Researcher: How does a nanobody grip a surface where exposed backbone, hydrophobic side chains and charges of both signs lie close together? That is the problem at this site on a TIGR01244 family phosphatase from Alloalcanivorax.

The target sequence, possibly a single domain, is: MSDVTHLTPDLAVSPQLRPEDMAGLARAGFRVVINNRPDGESEDQPDHRTMEEAARAAGLAYHYQPVVASEIDDDDARRFAELIRQQPGPVLAFCRTGNRCGKLWERARTLNP

The starting nanobody is: QVQLVESVGGLVQPGDSLRLSCAASGPNFDKYSFAWFRQVPGKEREFVSHILDEGMRFYADSVEGRFTISRDSAKRTVYLQMNTLAPEDTAAYYCAAFSPNKGPYGDPGKAASWGQGTLVTVSS

Folding the sequences together gives this model.
Amino acid sequence: MSDVTHLTPDLAVSPQLRPEDMAGLARAGFRVVINNRPDGESEDQPDHRTMEEAARAAGLAYHYQPVVASEIDDDDARRFAELIRQQPGPVLAFCRTGNRCGKLWERARTLNP
Amino acid sequence: QVQLVESVGGLVQPGDSLRLSCAASGPNFDKYSFAWFRQVPGKEREFVSHILDEGMRFYADSVEGRFTISRDSAKRTVYLQMNTLAPEDTAAYYCAAFSPNKGPYGDPGKAASWGQGTLVTVSS
Repeated sequence: MSDVTHLTPDLAVSPQLRPEDMAGLARAGFRVVINNRPDGESEDQPDHRTMEEAARAAGLAYHYQPVVASEIDDDDARRFAELIRQQPGPVLAFCRTGNRCGKLWERARTLNP
Repeated sequence: QVQLVESVGGLVQPGDSLRLSCAASGPNFDKYSFAWFRQVPGKEREFVSHILDEGMRFYADSVEGRFTISRDSAKRTVYLQMNTLAPEDTAAYYCAAFSPNKGPYGDPGKAASWGQGTLVTVSS
């Protein structure tokens, strides 16, 4: 079971989720999942469409915004923050370890505090 | 109604560990999710950690990697293992129970029940 880290009351980050984790996230009060992990990073990785189907089946909105850690730029961070700002409730973002999601957020806060 | 009682906290040194427990009485322990919050006088309660009925765990950024939440259905008890304690962790710690489908649990206003709180002091 993955451990989820809250960066703010409305934003949490996580390592890779499994499709079956979506129901628990919905029960936890999350409304939205953002997948920051490009497809194909590992052989056992569920692809983004599999994750989208699972999220929607659990009643969660889903967004696929993949980033590569070494290529994260200001536009990536701005898009990530804007997407979160638009949501009706708590957001969970995931990638392989959660680190990219955290870096996107921290960079966004620096650009527009 | 579920009733919650925290263990006695303590006074510790920076770097020490301390384990808090929260005994839950009443029916349906397995259907509740549980959380720990903490409060420094003059500030709002701060989310620390949450554990779902099926075991998924959530942490505030400030405690991730140092604190671990767990639950034991046989003992009807929730635990918070606090490692590498720092003066910033000094607070009254409260456990809370959340009814099924009554999220979000980052919001203390959604709790169904609260413990009385227990003081943890990390000397500076």

Modeller: All structures and binding outcomes here are computed predictions, not measurements. Numbering is sequential along each chain, without an antibody scheme. Initially, binder Arg57 and Tyr59 in CDR2 pair backbones with the target's Val4–His6 strand, while CDR3 touches target Ala28 and Pro90. Each candidate is compared with the parent, the best design so far.

Researcher: Would you expect p.Met56Ile, in CDR2, to destabilise the complex?

Modeller: Yes, it is predicted to be greatly destabilised. Binder Met56 lies against target Met1, Asp21 and Leu25, but isoleucine yields no reliable binding mode. Branching next to the backbone may fit poorly here.

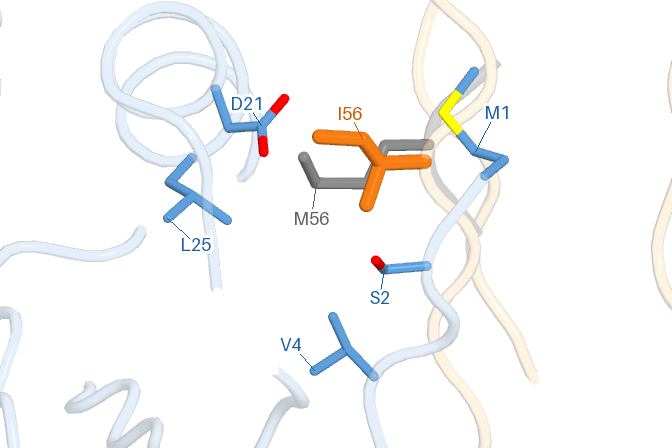
Binder p.Met56Ile near target Met1, Asp21 and Leu25, with the old side chain gray, the new orange and target residues blue. Each close-up shows one of several predicted models, with close polar atoms joined by dashes; some don't hold up in repeat predictions, and the text doesn't count them.

Researcher: How does p.Phe58Glu, also in CDR2, alter the interaction?

Modeller: The predicted interaction is sharply diminished. Binder Phe58 nestles among target Val4, His6, Leu25, Ala28 and Phe30, and with glutamate the placement becomes uncertain. This largely hydrophobic patch probably needs the ring and offers little to a charge.

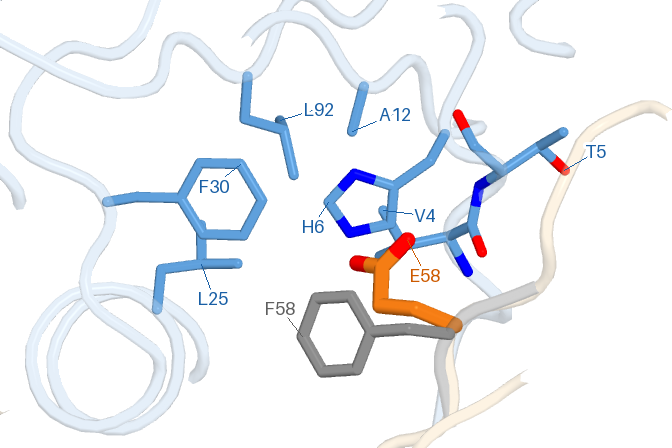
p.Phe58Glu overlaid on the parent's pose, near target Val4, His6, Leu25 and Phe30.

Researcher: Does p.Gly55Leu, in the same loop, weaken binding?

Modeller: Yes, severely, in the prediction. Binder Gly55 only grazes target Met1, yet leucine leaves no dependable pose. The loop may need a backbone shape that leucine disfavors.

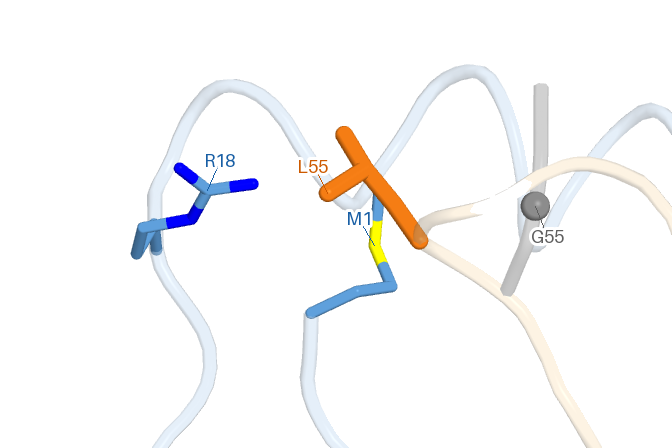
p.Gly55Leu overlaid on the parent's pose, with target Met1 and Arg18.

Researcher: What does p.Gly106Phe, in CDR3, do to binding?

Modeller: It greatly strengthens predicted binding and becomes the parent. The glycine has no lasting contact, whereas phenylalanine reaches target His6, Phe30 and Pro90, plausibly covering unused surface. Binder Tyr105 also gains hydrogen bonds to the backbone of target Arg27 and Ala28.

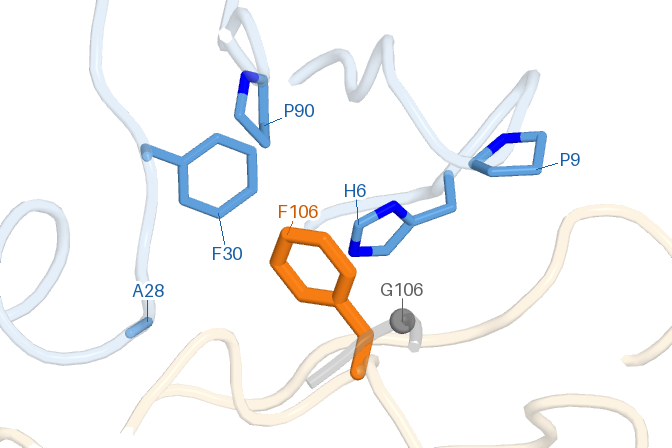
p.Gly106Phe with target His6, Phe30 and Pro90.

Researcher: Would p.Glu54Thr, in CDR2, outcompete the parent?

Modeller: Yes, it is predicted to, and it is carried forward. Both residues merely brush target Gly24 and Arg27. Elsewhere, binder Phe58 gains target Leu92 and binder Pro100 gains target Arg27, while other contacts lapse. The benefit may be indirect, with a compact polar residue settling the loop.

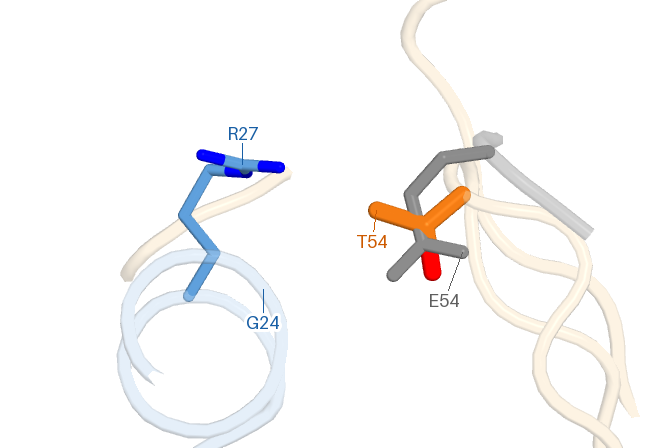
p.Glu54Thr with target Gly24 and Arg27.

Researcher: Would p.Asp53Glu, next door, bind better or worse than the parent?

Modeller: Far worse, by prediction. Either acid forms a salt bridge with target Arg27, but the newly gained Phe58 and Pro100 contacts disappear. The extra methylene may shift the binder as it preserves the charge pair.

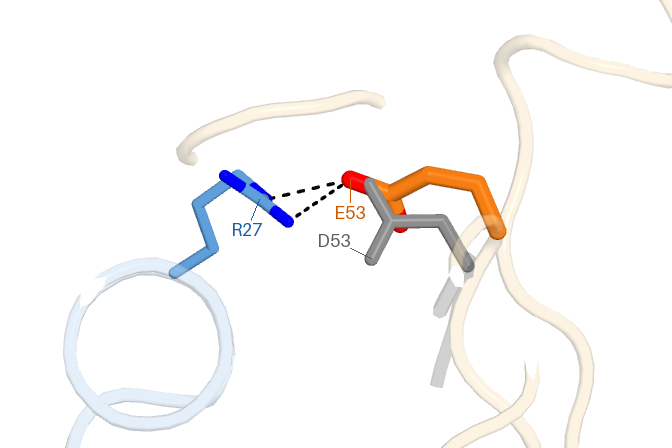
p.Asp53Glu with target Arg27.

Researcher: Would you expect p.Phe106Pro to destabilise the complex?

Modeller: Yes, the modelled complex is much less stable. Binder Phe106 now rests on target His6, Pro9 and Pro90, and proline holds none of them. Framework Asp61 also loses its backbone hydrogen bond to target His6. Proline probably lacks the reach and constrains CDR3.

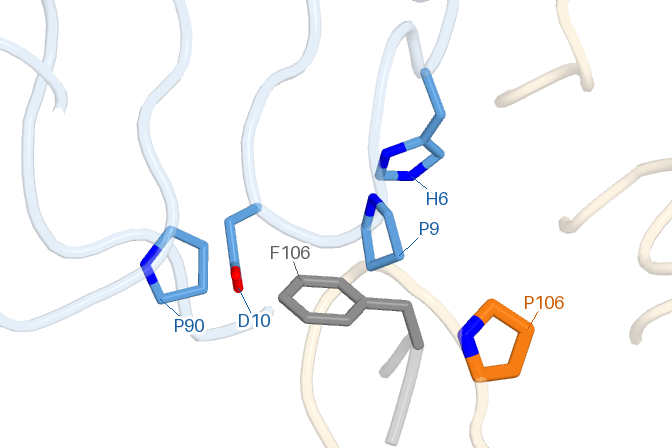
p.Phe106Pro with target His6, Pro9 and Pro90.

Researcher: How does p.Pro104Gln/p.Phe106Leu, both in CDR3, alter the interaction?

Modeller: It is predicted to be diminished. Both parent residues lean on target Pro90. Binder Gln104 only skims it, while Leu106 keeps just target His6 and Pro9. Thinner packing may be responsible, but the substitutions cannot be judged separately.

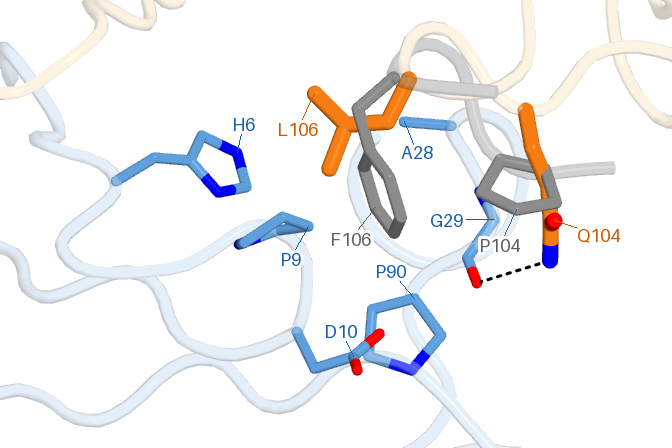
p.Pro104Gln/p.Phe106Leu with target His6, Pro9 and Pro90.

Researcher: Does p.Gly55Ile weaken binding?

Modeller: Yes, a large loss is predicted. Glycine's glancing contact with target Met1 gives way to no credible pose. As with leucine, a bulky aliphatic residue may distort the loop.

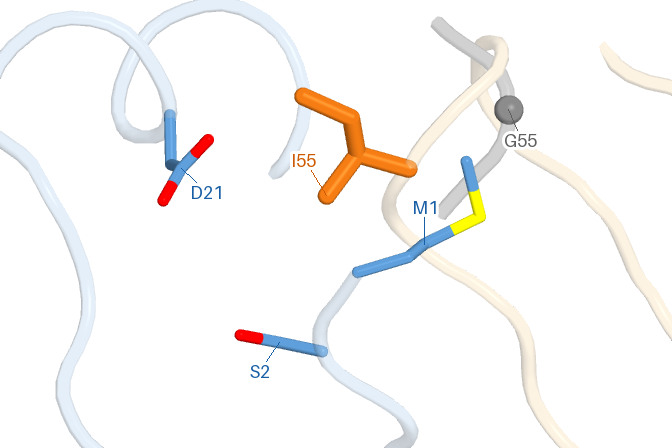
p.Gly55Ile near target Met1, Ser2 and Asp21.

Researcher: What does p.Pro100Asp/p.Phe106Pro, in CDR3, do to binding?

Modeller: Predicted binding weakens greatly. The parent residues contact target Arg27 and the His6, Pro9 and Pro90 patch, respectively, but this candidate cannot be placed reliably. Proline at 106 is already very costly alone, so the aspartate's effect is unknown.

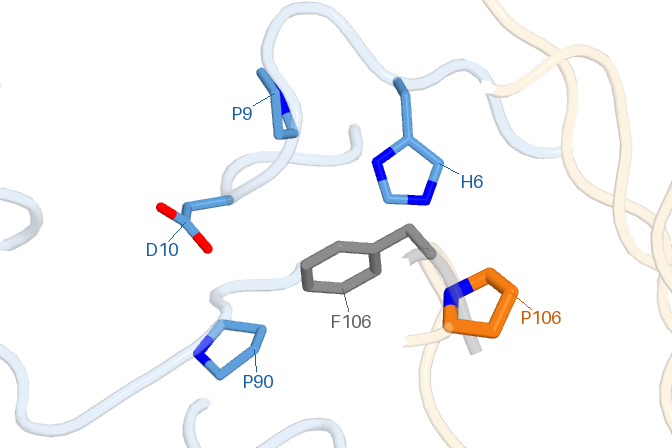
p.Phe106Pro overlaid on the parent's pose, with target His6, Pro9 and Pro90.

Researcher: Would p.Gly103Ala, also in CDR3, outcompete the parent?

Modeller: No, it is expected to lose badly. Both residues only graze the target around Ala28 and Gly29. However, the backbone hydrogen bond to target Arg27 passes from binder Asn101 to Lys102, suggesting that one methyl group reshapes the loop.

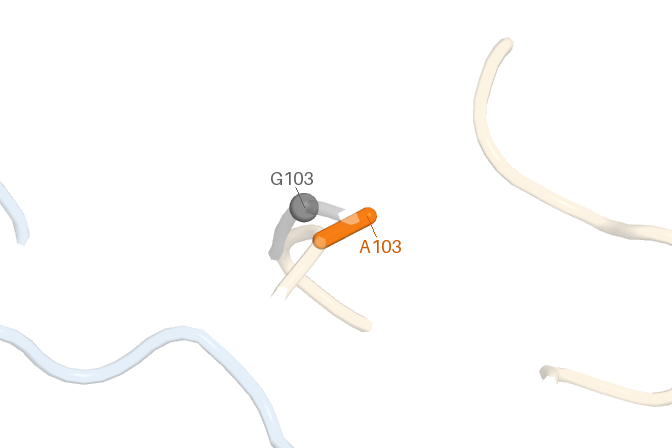
p.Gly103Ala, with no target residue close enough to draw.

Researcher: Would p.Asn101Tyr/p.Pro104Trp, in that loop, bind better or worse?

Modeller: Better, in the prediction, and it becomes the parent. Binder Tyr101 keeps asparagine's backbone hydrogen bond and packing with target Arg27, and adds target Ala26. Where proline rests on target Pro90, Trp104 also covers His6, Gly29 and Phe30, with hydrogen bonds to Asp10 and the Pro9 backbone. Binder Phe106 gives up that Pro90 contact. Broader aromatic coverage plausibly helps, though neither substitution can take the credit alone.

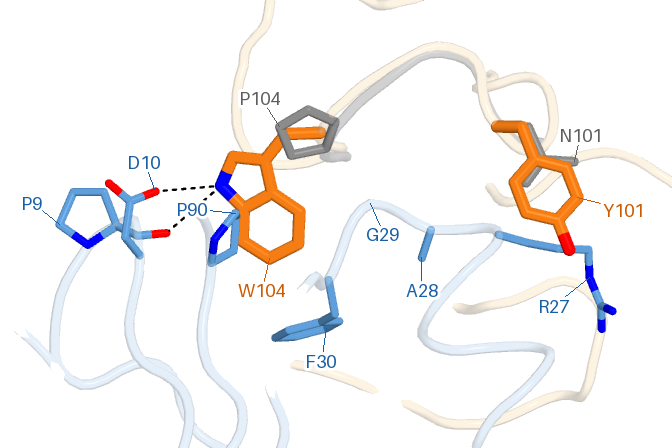
p.Asn101Tyr/p.Pro104Trp with target Pro9, Asp10, Arg27, Phe30 and Pro90.

Researcher: Would you expect p.Phe58Val/p.Pro100Asp to destabilise the complex?

Modeller: Yes, heavy destabilisation is predicted, with no trustworthy pose. In the parent, binder Phe58 covers target Val4, His6, Leu25 and Phe30, and Pro100 touches target Arg27. Valine may underfill the patch, but the aspartate could also contribute.

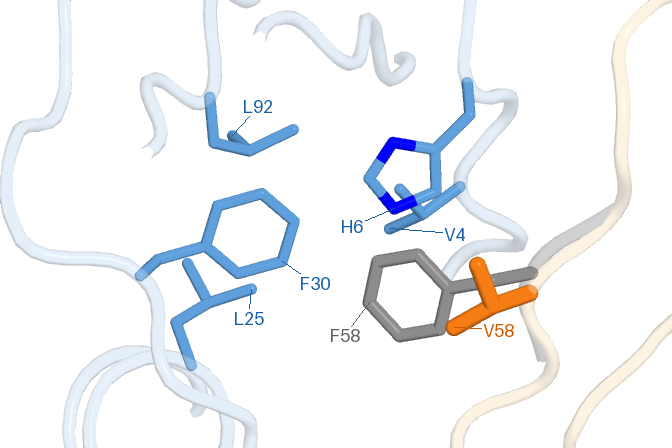
p.Phe58Val with target Val4, His6, Leu25 and Phe30.

Researcher: How does p.Arg57Asn, in CDR2, alter the interaction?

Modeller: The computed interaction is greatly diminished, and the pose is unresolved. Binder Arg57 forms a salt bridge with target Asp3 and hydrogen bonds to the backbone of Met1 and Val4. Asparagine could still pair backbones, so the missing charge and reach probably matter.

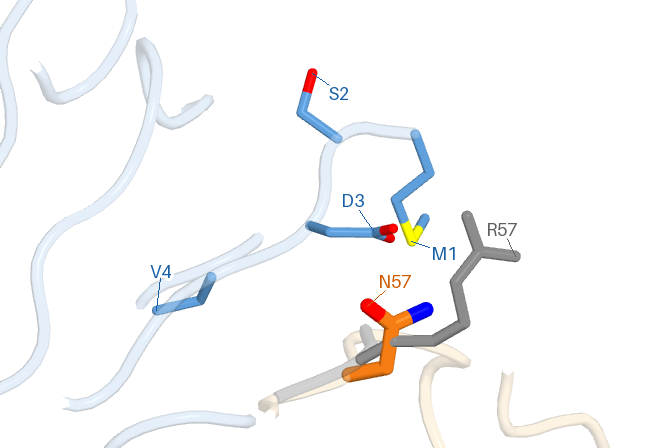
p.Arg57Asn overlaid on the parent's pose, with target Met1, Asp3 and Val4.

Researcher: Does p.Met56Leu weaken binding?

Modeller: No, predicted binding looks about the same, and the parent stays. Binder Met56 now contacts target Val4 and Asp21, while leucine contacts Ser2 and Val4. Unlike isoleucine, leucine branches away from the backbone, which may explain the tolerance.

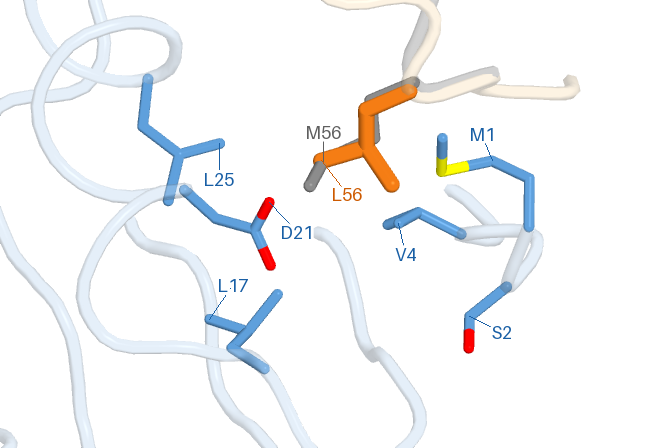
p.Met56Leu with target Ser2, Val4 and Asp21.

Researcher: What does p.Tyr59Asp/p.Pro100Ile, spanning CDR2 and CDR3, do to binding?

Modeller: It weakens modelled binding greatly, leaving no convincing pose. Binder Tyr59 lies against target Asp3 and pairs backbones with Val4 and His6, while binder Pro100 touches target Arg27. Aspartate might repel target Asp3 and pair poorly as a strand, but the isoleucine may share the blame.

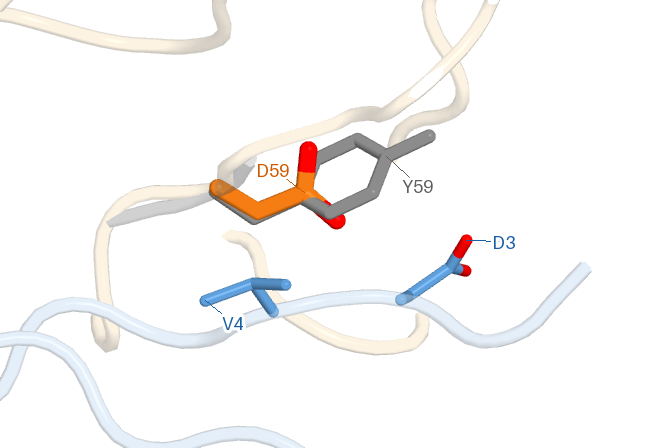
p.Tyr59Asp overlaid on the parent's pose, with target Asp3 and Val4.

Researcher: Would p.Thr54Leu outcompete the parent?

Modeller: No, it is predicted to fall far behind. Binder Thr54 only lightly touches target Met1, Gly24 and Arg27, yet with leucine no pose is secure. Those slight contacts do not explain the loss; the loop may prefer a small polar residue.

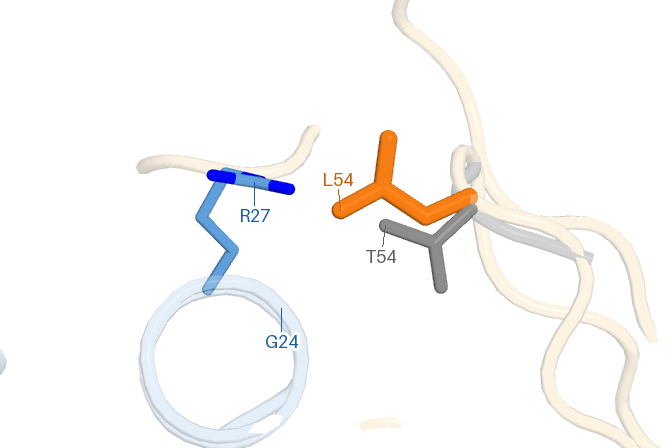
p.Thr54Leu overlaid on the parent's pose, with target Gly24 and Arg27.

Researcher: Would p.Phe106Thr bind better or worse?

Modeller: Neither; the predictions are about level, so phenylalanine stays. Threonine keeps the packing on target His6 and Pro9 and adds a hydrogen bond to the Pro9 backbone. With binder Trp104 covering target Phe30 and Pro90, a ring at 106 may be dispensable.

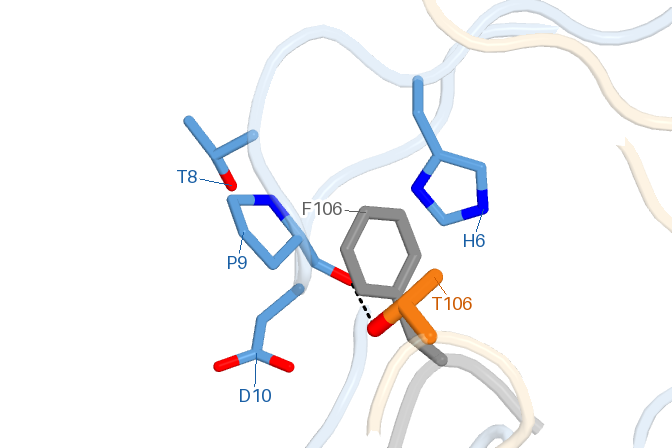
p.Phe106Thr with target His6 and Pro9.

Researcher: Would you expect p.Gly55Asn to destabilise the complex?

Modeller: No, predicted stability is about the same, and the parent is retained. Glycine grazes target Met1, and asparagine makes no persistent contact. Both readily adopt backbone angles that leucine and isoleucine disfavor, which suggests that this position governs loop shape.

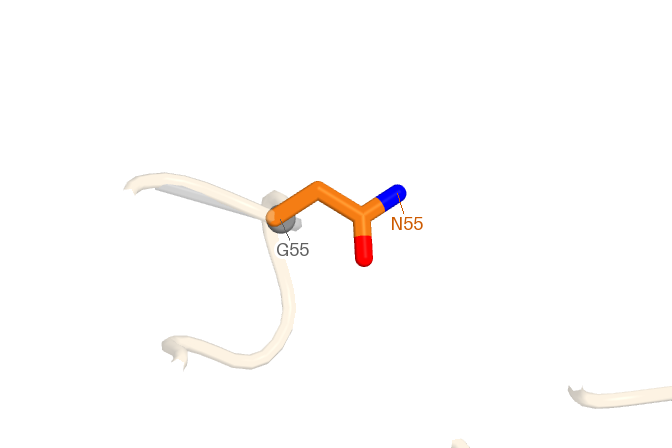
p.Gly55Asn, with no target residue near enough to draw.

Researcher: Which design is best overall?

Modeller: The one carrying p.Glu54Thr/p.Asn101Tyr/p.Pro104Trp/p.Gly106Phe, with a confidently modelled interface and far better predicted binding than the start.

Its sequence is: QVQLVESVGGLVQPGDSLRLSCAASGPNFDKYSFAWFRQVPGKEREFVSHILDTGMRFYADSVEGRFTISRDSAKRTVYLQMNTLAPEDTAAYYCAAFSPYKGWYFDPGKAASWGQGTLVTVSS

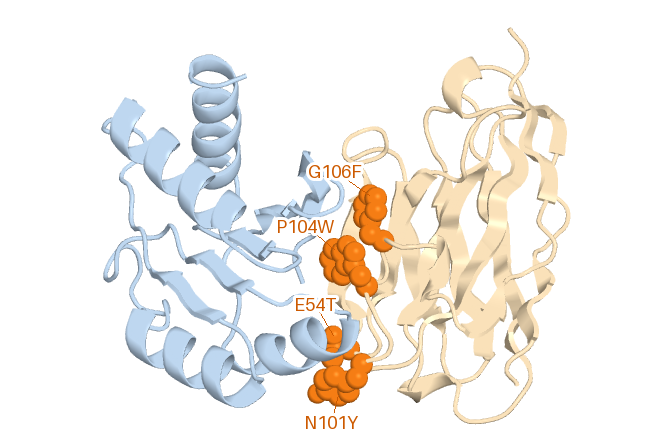
The final complex, with the target pale blue, the binder pale orange and side chains that differ from the start as orange spheres.

Researcher: What does this target want from a binder?

Modeller: The predictions favor a CDR2 that pairs with the target's Val4–His6 strand through binder Arg57 and Tyr59. They favor Phe58 on the hydrophobic patch, methionine or leucine at 56, and two charge pairs: binder Arg57 with target Asp3, and binder Asp53 with target Arg27.

In CDR3, they favor Tyr101 and Trp104 together, alongside Tyr105, covering the target from Ala26 to Phe30 and across to Pro90. Position 106 should reach target His6 and Pro9, with phenylalanine or, when Trp104 is present, threonine.

Binder positions with little contact matter too: the predictions favor threonine at 54, glycine or asparagine at 55, and glycine at 103. They argue against bulky aliphatic residues at 54 or 55, isoleucine at 56, glutamate at 53 or 58, asparagine at 57, alanine at 103 and proline at 106.